Design review of an antibody Fv against a DUF2795 domain-containing protein

The antibody covers a largely helical surface of the DUF2795 domain-containing protein from Intrasporangiaceae, along with part of a loop near the target's C-terminus. The structures and effects described here are computed predictions, plausible but not checked by any measurement.

Target sequence: MTAPTTSPAHHDGQSPPAWADDLATYLGPTAFPAAHDHLAATLIQRHAPSHLLWLLATAPRHREFQSLDELVAQIGRSTTVPPGALEPS

Starting design: VH: EVQLVQSGAEVKKPGSSVKVSCKASGGTSGDSAISWVRQAPGQGLEWMGGILTELGVANYAQKFQGRVTITADESTSTAYMELSSLRSEDTAVYYCARDDIGESPKFSLFDSWGQGTLVTVSS VL: NFMLTQPHSVSESPGKTVTISCTRSSGSIGDMNVYWYQQRPGSAPTTVIYRGSGRPSGVPDRFSGSIDSSSNSASLTISGLKTEDEADYYCQSIDEETAYVVFGGGTKLTVL

Co-folded model of the target and the binder:
């Protein structure tokens, strides 16, 4: 019997969402830092599926993202956090 | 306050196409998405697809992929939905609905709905 | 892909409380990924609950939304029922993988 994998609360043991993996694929490791407009242009240039542009549209417009992890967190906050928590920190 | 006004009712024959317009007025700057949602008589709401109006990027529900085309004309603040190869089961009220995505935090995914356009497909 | 399942109809007397459920078939229902719409006959839908529990300006506080992660469901609760609450109610979520909008099947509320 295989022992269950121990997961810390939501840090290990959970796979990244598939849409986050897709963003990583189409943006690539050198896309950051970047503003929202540049990320959208990158996705368009690389022929990303339209749903990735729709997900990016949920992220704040008025800030520069320093990393993919930051972008993924902001998109996740748009779909899972109260409205007031969407402001940049 | 944004108001969405749709084109008038249409009667169509099977196999033809219909193009419904949705004009936004009273709105100002900012990104938006316009979705198209239909409702057959006595049935529920069904999302067909939408468009990010500033970018011109559409996203289509799989059921309608290949039959629906959604476009936007920023100069007239008008979105369009064209449905081809019409069948009798396409008889429905077609709604456009707006999501103001540019300046979060909006409190409603669809903050404005058009009045609906009845499309009747009959021989 | 997931479905949102609602009861087909509910009824209750004026002044009482009704709860309409919305159950997601696969993947976790997100606390902020549920919207509720009211549709009166012959009219376009209007939003009564956003992001799980938020209430737009003009919606009475007797409308409330909640999420139960253990049953993977959302609920719309209407207290102090009025005859004007008689309508169809739809829950809605966004599919995180496709950005598709997914509606529940709708619930007809009758106020008797």
């Amino acid at each position: 019997m295989t022992a269950p994998t121990t997961s810390p609360a939501h840090h290990d043991g959970q796979s990244p969402p598939a849409w986050a993996d897709d963003l990583a694929t189409y943006l690539g490791p050198t896309a950051f830092p970047a503003a929202h407009d540049h990320l959208a242009a990158t996705l368009i240039q690389r022929h990303a599926p339209s749903h990735l542009l729709w997900l990016l549209a949920t992220a704040p417009r008025h800030r520069e993202f320093q990393s993919l992890d930051e972008l993924v967190a902001q998109i996740g906050r748009s779909t899972t956090v109260p409205p007031g928590a969407l402001e940049p920190s | 306050e944004v108001q969405l006004v749709q084109s008038g009712a249409e009667v169509k024959k099977p196999g033809s196409s219909v193009k419904v317009s949705c004009k936004a007025s009273g709105g100002t700057s900012g990104d938006s998405a316009i979705s198209w949602v239909r409702q057959a008589p006595g049935q529920g709401l069904e999302w067909m697809g939408g468009i990010l109006t500033e970018l011109g990027v559409a996203n289509y529900a799989q059921k309608f992929q290949g039959r629906v085309t959604i476009t936007a004309d920023e100069s007239t603040s008008t979105a369009y939905m064209e449905l081809s190869s019409l069948r009798s089961e396409d008889t429905a009220v077609y709604y456009c609905a707006r999501d103001d995505i540019g300046e979060s935090p909006k409190f409603s995914l669809f903050d404005s709905w058009g009045q609906g356009t009845l499309v009747t497909v009959s021989s | 892909n997931f479905m949102l399942t609602q009861p087909h109809s509910v009824s209750e007397s004026p002044g009482k409380t009704v709860t309409i459920s919305c159950t997601r078939s696969s993947g976790s229902i997100g606390d902020m990924n549920v919207y509720w719409y009211q549709q009166r006959p012959g009219s376009a839908p209007t939003t009564v609950i956003y992001r799980g529990s938020g209430r737009p300006s003009g919606v009475p506080d007797r409308f409330s939304g909640s999420i139960d992660s253990s049953s993977n469901s959302a609920s719309l609760t209407i207290s102090g029922l009025k005859t004007e609450d008689e309508a169809d109610y739809y829950c809605q979520s966004i599919d995180e993988e496709t950005a598709y909008v997914v509606f529940g099947g709708g619930t007809k509320l009758t106020v008797l």

Residues are numbered sequentially along each chain, not by an antibody scheme. In the starting design, heavy-chain Ala33, Leu52, Val57 and Asn59 gather around target Trp54, and heavy-chain Asp31 forms a salt bridge with target Arg61. Light-chain CDR-L3 meets target Ala18, Trp19 and His51, while light-chain Met32 and Tyr50 lie along the target loop from Thr80 to Pro83. Each variant is made from and compared with the reference, the best design so far, which is initially the starting design.

1. Heavy-chain Ile51Glu with light-chain Glu96Ser leaves predicted affinity about the same. Heavy-chain position 51 only grazes target Trp54 with either side chain. Light-chain Ser96 still rests against target Trp19 and adds a hydrogen bond to it, but the binder shifts, separating light-chain Met32 from target Pro82 and loosening light-chain Glu97 from target Ala18. Gains and losses may cancel, and neither replacement is kept.

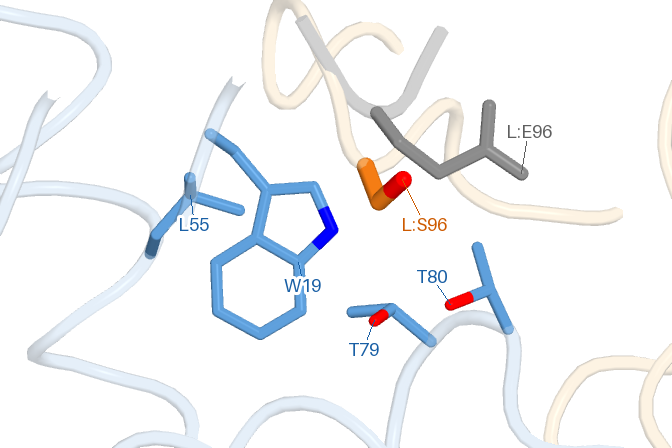
Light-chain Glu96Ser beside target Trp19, Leu55, Thr79 and Thr80, with the old side chain in gray, the new one in orange and target residues in blue. Only one of the repeated predictions is pictured each time, with dashes for its possible hydrogen bonds; only those that persist from model to model count as bonds in the text.

2. Light-chain Gly30Asp is expected to make little difference. The binder's placement shifts, yet neither glycine nor aspartate at this CDR-L1 position makes a lasting contact with the target. The added charge has no steady partner, and the reference is unchanged.

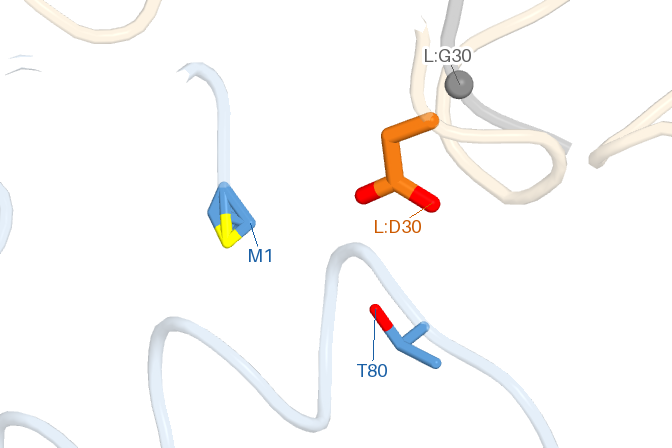
Light-chain Gly30Asp with target Met1 and Thr80.

3. Heavy-chain Leu52Tyr lowers predicted affinity. In CDR-H2, the leucine lies against target Leu53, Trp54 and Ala57, a nonpolar helical patch suited to an aliphatic side chain. The tyrosine variant cannot be placed reliably, so its contacts are unknown. A longer, rigid ring with a polar tip probably fits this patch less well, and leucine stays.

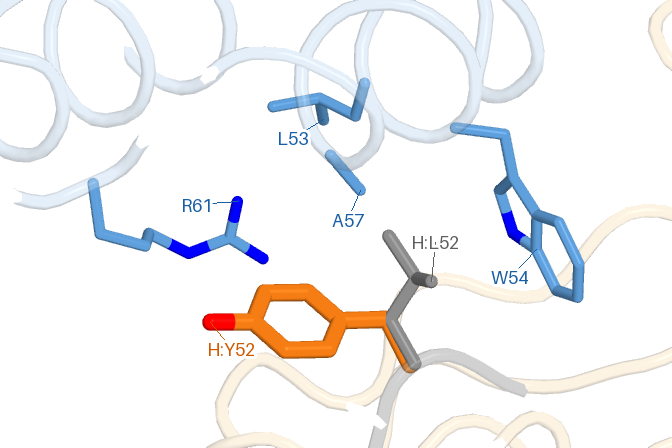
Heavy-chain Leu52Tyr laid onto the reference pose, with target Leu53, Trp54, Ala57 and Arg61.

4. Heavy-chain Gly50Ala is expected to hurt severely. This CDR-H2 glycine is just within reach of target Trp54, and with alanine the model finds no dependable binding arrangement. Even a methyl group may crowd the tryptophan or the antibody residues around it, so a faint contact need not mean spare room. Glycine is retained.

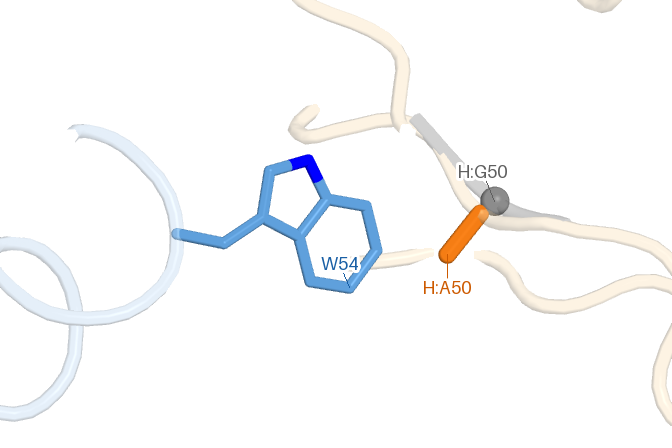
Heavy-chain Gly50Ala laid onto the reference pose, with target Trp54.

5. With heavy-chain Asp99Ser and light-chain Thr98Asn, predicted affinity is higher. Heavy-chain position 99, in CDR-H3, has no persistent target contact before or after, and light-chain position 98, in CDR-L3, only brushes target His51 in both forms. The contacts do not explain the gain, and neither replacement can be credited alone. Both enter the reference.

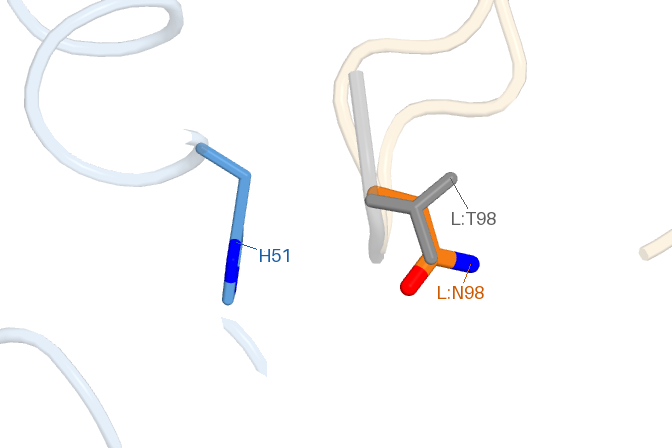
Light-chain Thr98Asn beside target His51.

6. Heavy-chain Val57Thr with light-chain Tyr50Phe is expected to hurt. Like valine, the CDR-H2 threonine sits against target Ser50 and Leu53 and hydrogen-bonds through its backbone to target Trp54. The light-chain framework tyrosine has no steady contact in this reference, whereas phenylalanine meets target Ala85. A hydroxyl near the nonpolar target Leu53 could be costly, but the contacts show no clear loss and either replacement may be responsible. Both are dropped.

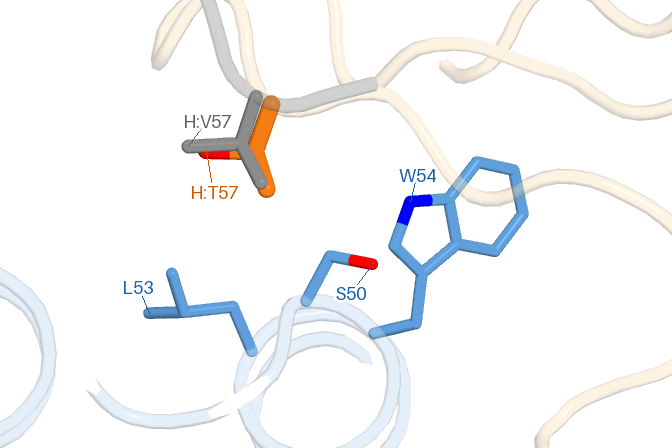
Heavy-chain Val57Thr with target Ser50, Leu53 and Trp54.

7. Heavy-chain Val57Leu gives much lower predicted affinity. Valine combines side-chain packing against target Ser50 and Leu53 with a backbone hydrogen bond to target Trp54, while the leucine variant has no trustworthy placement. Its extra length may hold that backbone away from the target. Together with the threonine variant, this suggests a site for something both compact and nonpolar, and valine remains.

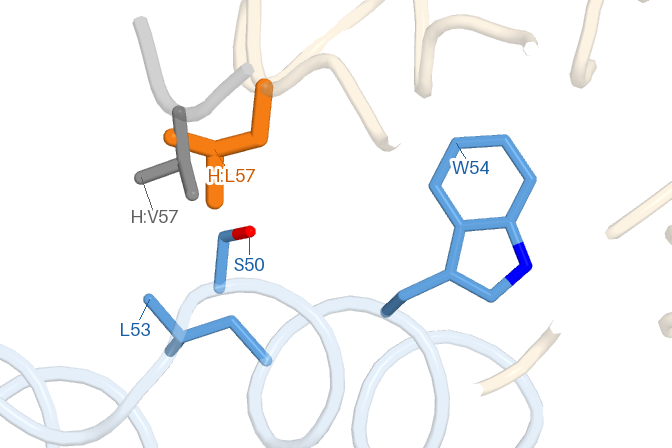
Heavy-chain Val57Leu with target Ser50, Leu53 and Trp54.

8. Light-chain Asn33Thr and Asn98Leu together are predicted to be roughly neutral. In CDR-L1, Asn33 hardly reaches target Thr79, whereas threonine nestles against it and hydrogen-bonds to the backbone of target Thr79 and Thr80. Light-chain position 98 stays at the fringe of target His51. Light-chain Glu96 also gains packing against target Trp19 and hydrogen bonds to target Trp19 and Thr79. The new bonds may do little more than repay the cost of displacing water, and the pair is not carried forward.

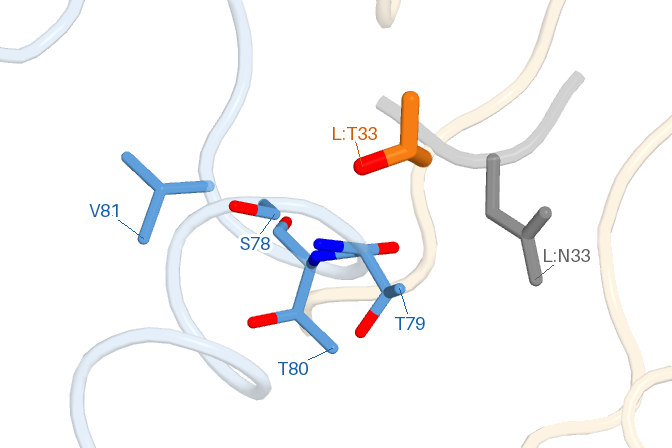
Light-chain Asn33Thr with target Ser78, Thr79, Thr80 and Val81.

9. Heavy-chain Leu55Asn is expected to help. The CDR-H2 leucine only skims target Ala40 and Leu53, and asparagine is similarly light against target Ile44 and Leu53. Next door, however, heavy-chain Glu54 gains a salt bridge with target Arg61. A polar residue may suit this loosely packed position and let the loop present its glutamate better. The variant becomes the reference.

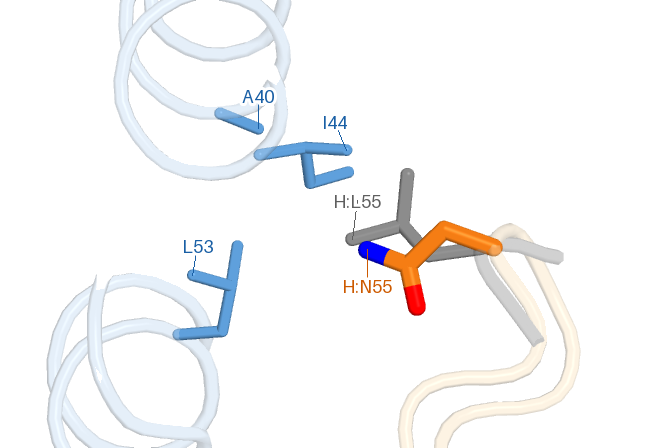
Heavy-chain Leu55Asn with target Ala40, Ile44 and Leu53.

10. Combining heavy-chain Pro105Gly with light-chain Met32Ser sharply lowers predicted affinity. In the reference, the CDR-H3 proline presses against target Ala57 and Thr58, and the CDR-L1 methionine lies along target Val81, Pro82 and Pro83. No reliable complex emerges for the variant. Both replacements remove nonpolar surface, and glycine may also loosen CDR-H3, but their shares of the loss cannot be separated. Neither is kept.

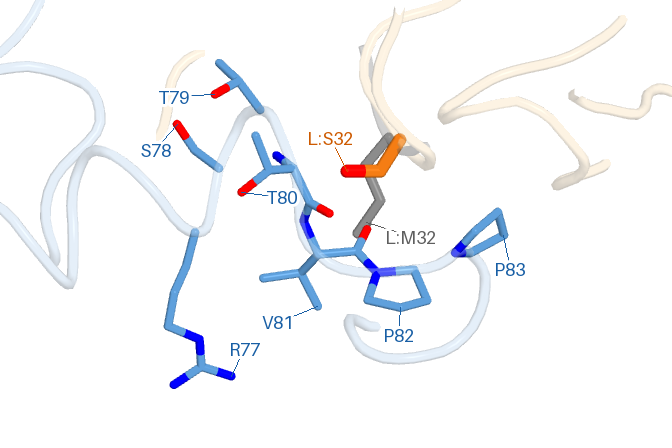
Light-chain Met32Ser laid onto the reference pose, with target residues Arg77 through Pro83.

11. Heavy-chain Ile101Leu raises predicted affinity. The CDR-H3 isoleucine makes a backbone hydrogen bond to target Arg61, while leucine in this variant has only glancing contact with target Ala57 and Arg61. Elsewhere, heavy-chain Leu52 gains packing against target Leu53. The local contacts do not account for the improvement, though the different branching may help neighboring loops settle against the helix. Leucine is carried forward.

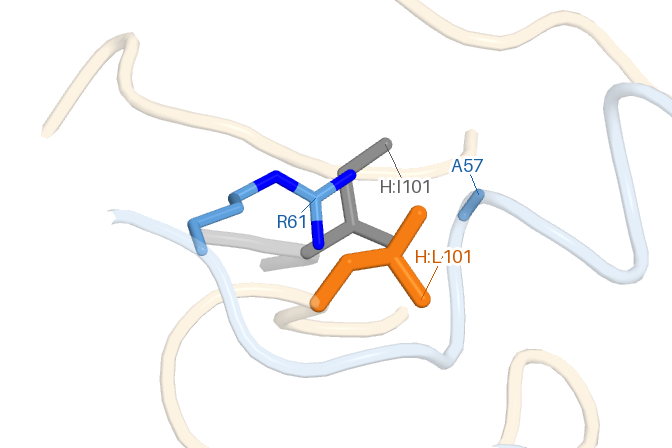
Heavy-chain Ile101Leu with target Ala57 and Arg61.

12. For heavy-chain Asn59Ser, predicted affinity is far lower. This CDR-H2 asparagine hydrogen-bonds to target Ser50 and lies against target Trp54, and the serine variant's placement is too uncertain to read. Serine is also polar but is probably too short to fill both roles. The reference keeps asparagine.

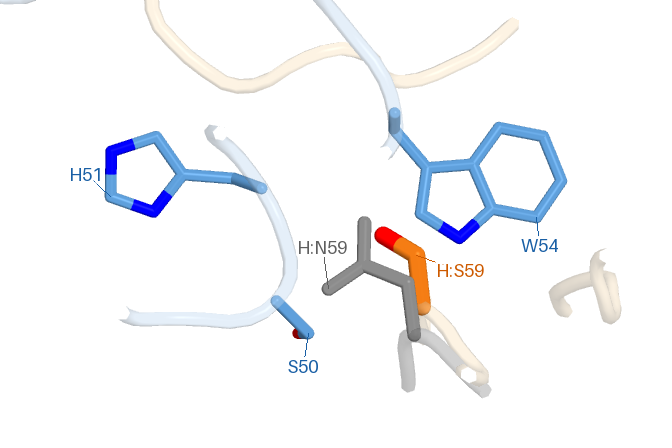
Heavy-chain Asn59Ser with target Ser50, His51 and Trp54.

13. Light-chain Glu96Phe and Asn98Gln, both in CDR-L3, are together expected to hurt. Phenylalanine settles against target Leu55 and Thr79, where glutamate only brushes target Trp19 and Leu55, and glutamine is as marginal to target His51 as asparagine. Elsewhere, light-chain Glu97 loses its hydrogen bond to the backbone of target Ala18. Packing is also lost between light-chain Ala99 and target Leu55, and between heavy-chain Asp31 and target Arg61. The bulkier pair seems to gain contact at the expense of the wider interface, and it is set aside.

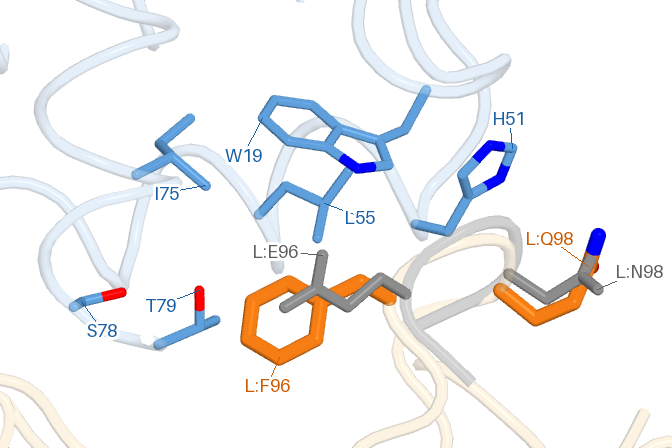
Light-chain Glu96Phe and Asn98Gln with target Trp19, His51, Leu55, Ile75, Ser78 and Thr79.

14. Heavy-chain Gly30Ser with light-chain Glu97Asn scarcely changes predicted affinity. Heavy-chain position 30, in CDR-H1, makes no stable contact either way. Light-chain Glu97 rests on target Ala18 and hydrogen-bonds to the backbone of target Ala18 and Trp19, whereas asparagine only grazes these residues and target His51. Light-chain Tyr50 also loses its packing against target Pro83. These contacts appear to add little, unless the serine somehow compensates, and the reference stands.

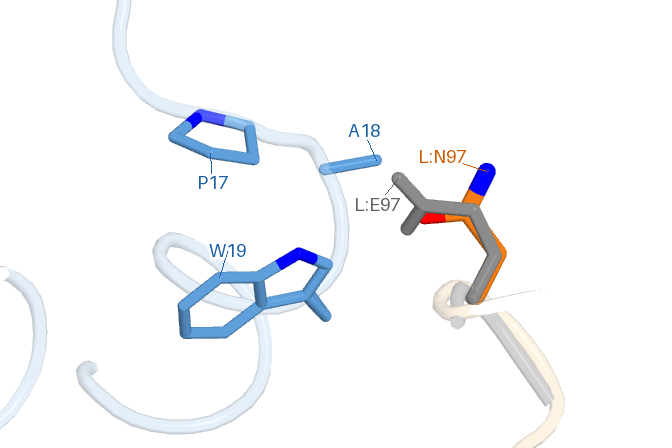
Light-chain Glu97Asn with target Pro17, Ala18 and Trp19.

15. Heavy-chain Lys106Ser with light-chain Gly30Asp is expected to help. The CDR-H3 lysine passes loosely by target Thr58, Ile75, Ser78 and Thr79, and serine keeps only a faint contact with target Thr58. The binder shifts, and light-chain Asp30 forms a salt bridge with target Arg77 where glycine had no steady partner. Light-chain Met32 now meets that arginine too, and the backbone of heavy-chain Glu103 hydrogen-bonds to target Thr80. Since the aspartate alone is neutral in variant 2, its salt bridge may depend on removing the long, positive lysine or on other replacements adopted since then. Both replacements join the reference.

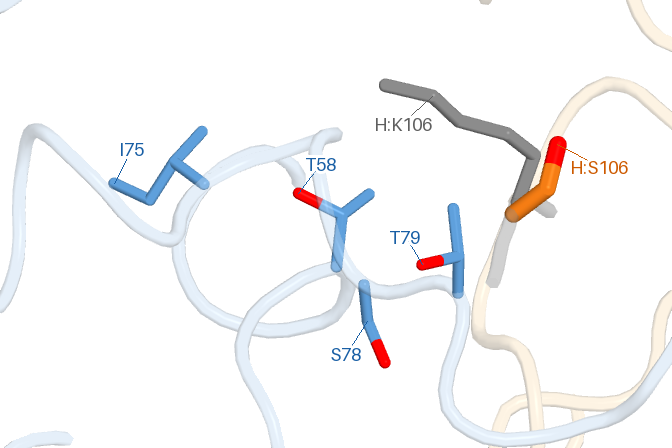
Heavy-chain Lys106Ser with target Thr58, Ile75, Ser78 and Thr79.

16. Light-chain Tyr50Ile leaves predicted affinity essentially level. The framework tyrosine lies against target Pro83, while isoleucine makes no sustained contact. Hydrogen bonds from heavy-chain Glu103 to target Thr80 and from light-chain Arg51 to target Ser78 also disappear. These particular contacts with the target loop seem dispensable, but with no gain the tyrosine stays.

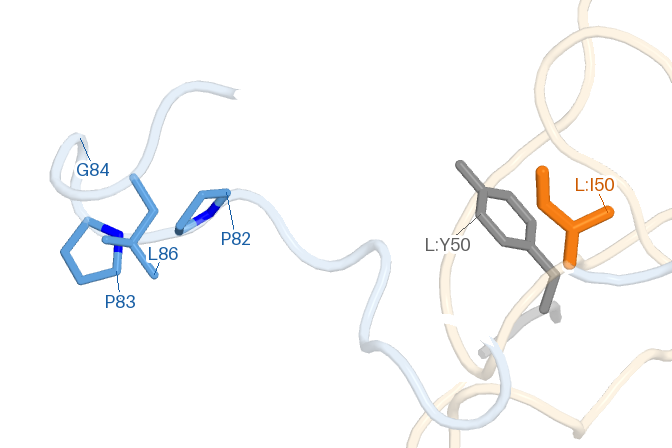
Light-chain Tyr50Ile with target Pro82, Pro83, Gly84 and Leu86.

The best design overall is variant 15, which has a confidently modelled interface and far higher predicted affinity than the starting design. It carries heavy-chain Leu55Asn, Asp99Ser, Ile101Leu and Lys106Ser, and light-chain Gly30Asp and Thr98Asn.

Final design: VH: EVQLVQSGAEVKKPGSSVKVSCKASGGTSGDSAISWVRQAPGQGLEWMGGILTENGVANYAQKFQGRVTITADESTSTAYMELSSLRSEDTAVYYCARSDLGESPSFSLFDSWGQGTLVTVSS VL: NFMLTQPHSVSESPGKTVTISCTRSSGSIDDMNVYWYQQRPGSAPTTVIYRGSGRPSGVPDRFSGSIDSSSNSASLTISGLKTEDEADYYCQSIDEENAYVVFGGGTKLTVL

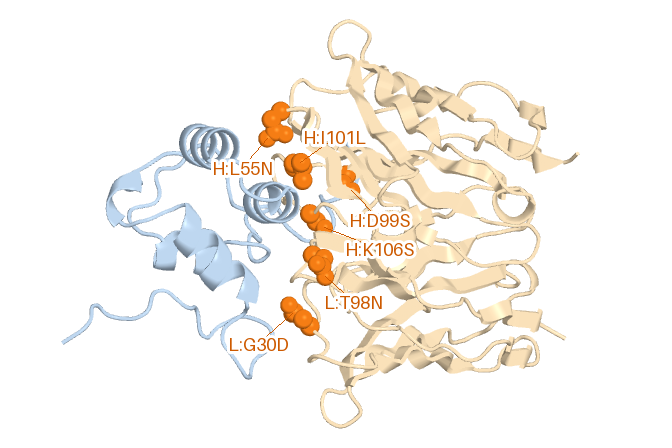
The whole final complex, with the target in pale blue, the binder in pale orange and the side chains that differ from the starting design as orange spheres.

Above all, the predictions favor a close fit around target Trp54 and its helix. Single replacements support glycine at heavy-chain position 50, an aliphatic leucine at 52, a compact valine at 57, and at 59 an asparagine that reaches target Ser50. Heavy-chain Ala33, Trp47 and Phe107 complete the modelled packing around the tryptophan, though they are untested. In CDR-H3, leucine is favored at heavy-chain position 101, where the final complex shows it against target Ala57 with a backbone hydrogen bond to target Arg61. Heavy-chain Pro105 and light-chain Met32 supply nonpolar contact that appears worth keeping, although they are tested only as a pair.

Around this core, the favored design sets acidic side chains against the target's arginines: heavy-chain Asp31 and Glu54 at target Arg61, and light-chain Asp30 at target Arg77. It also has small polar residues at heavy-chain positions 55, 99 and 106 and light-chain position 98, of which only heavy-chain Asn55 has an isolated benefit. Light-chain positions 33, 50 and 97 appear more tolerant, and extra hydrogen bonds to the target loop do not by themselves raise predicted affinity. The predictions argue against adding bulk at heavy-chain positions 50, 52 or 57, shortening heavy-chain Asn59, trimming heavy-chain Pro105 and light-chain Met32 together, or enlarging light-chain positions 96 and 98 together.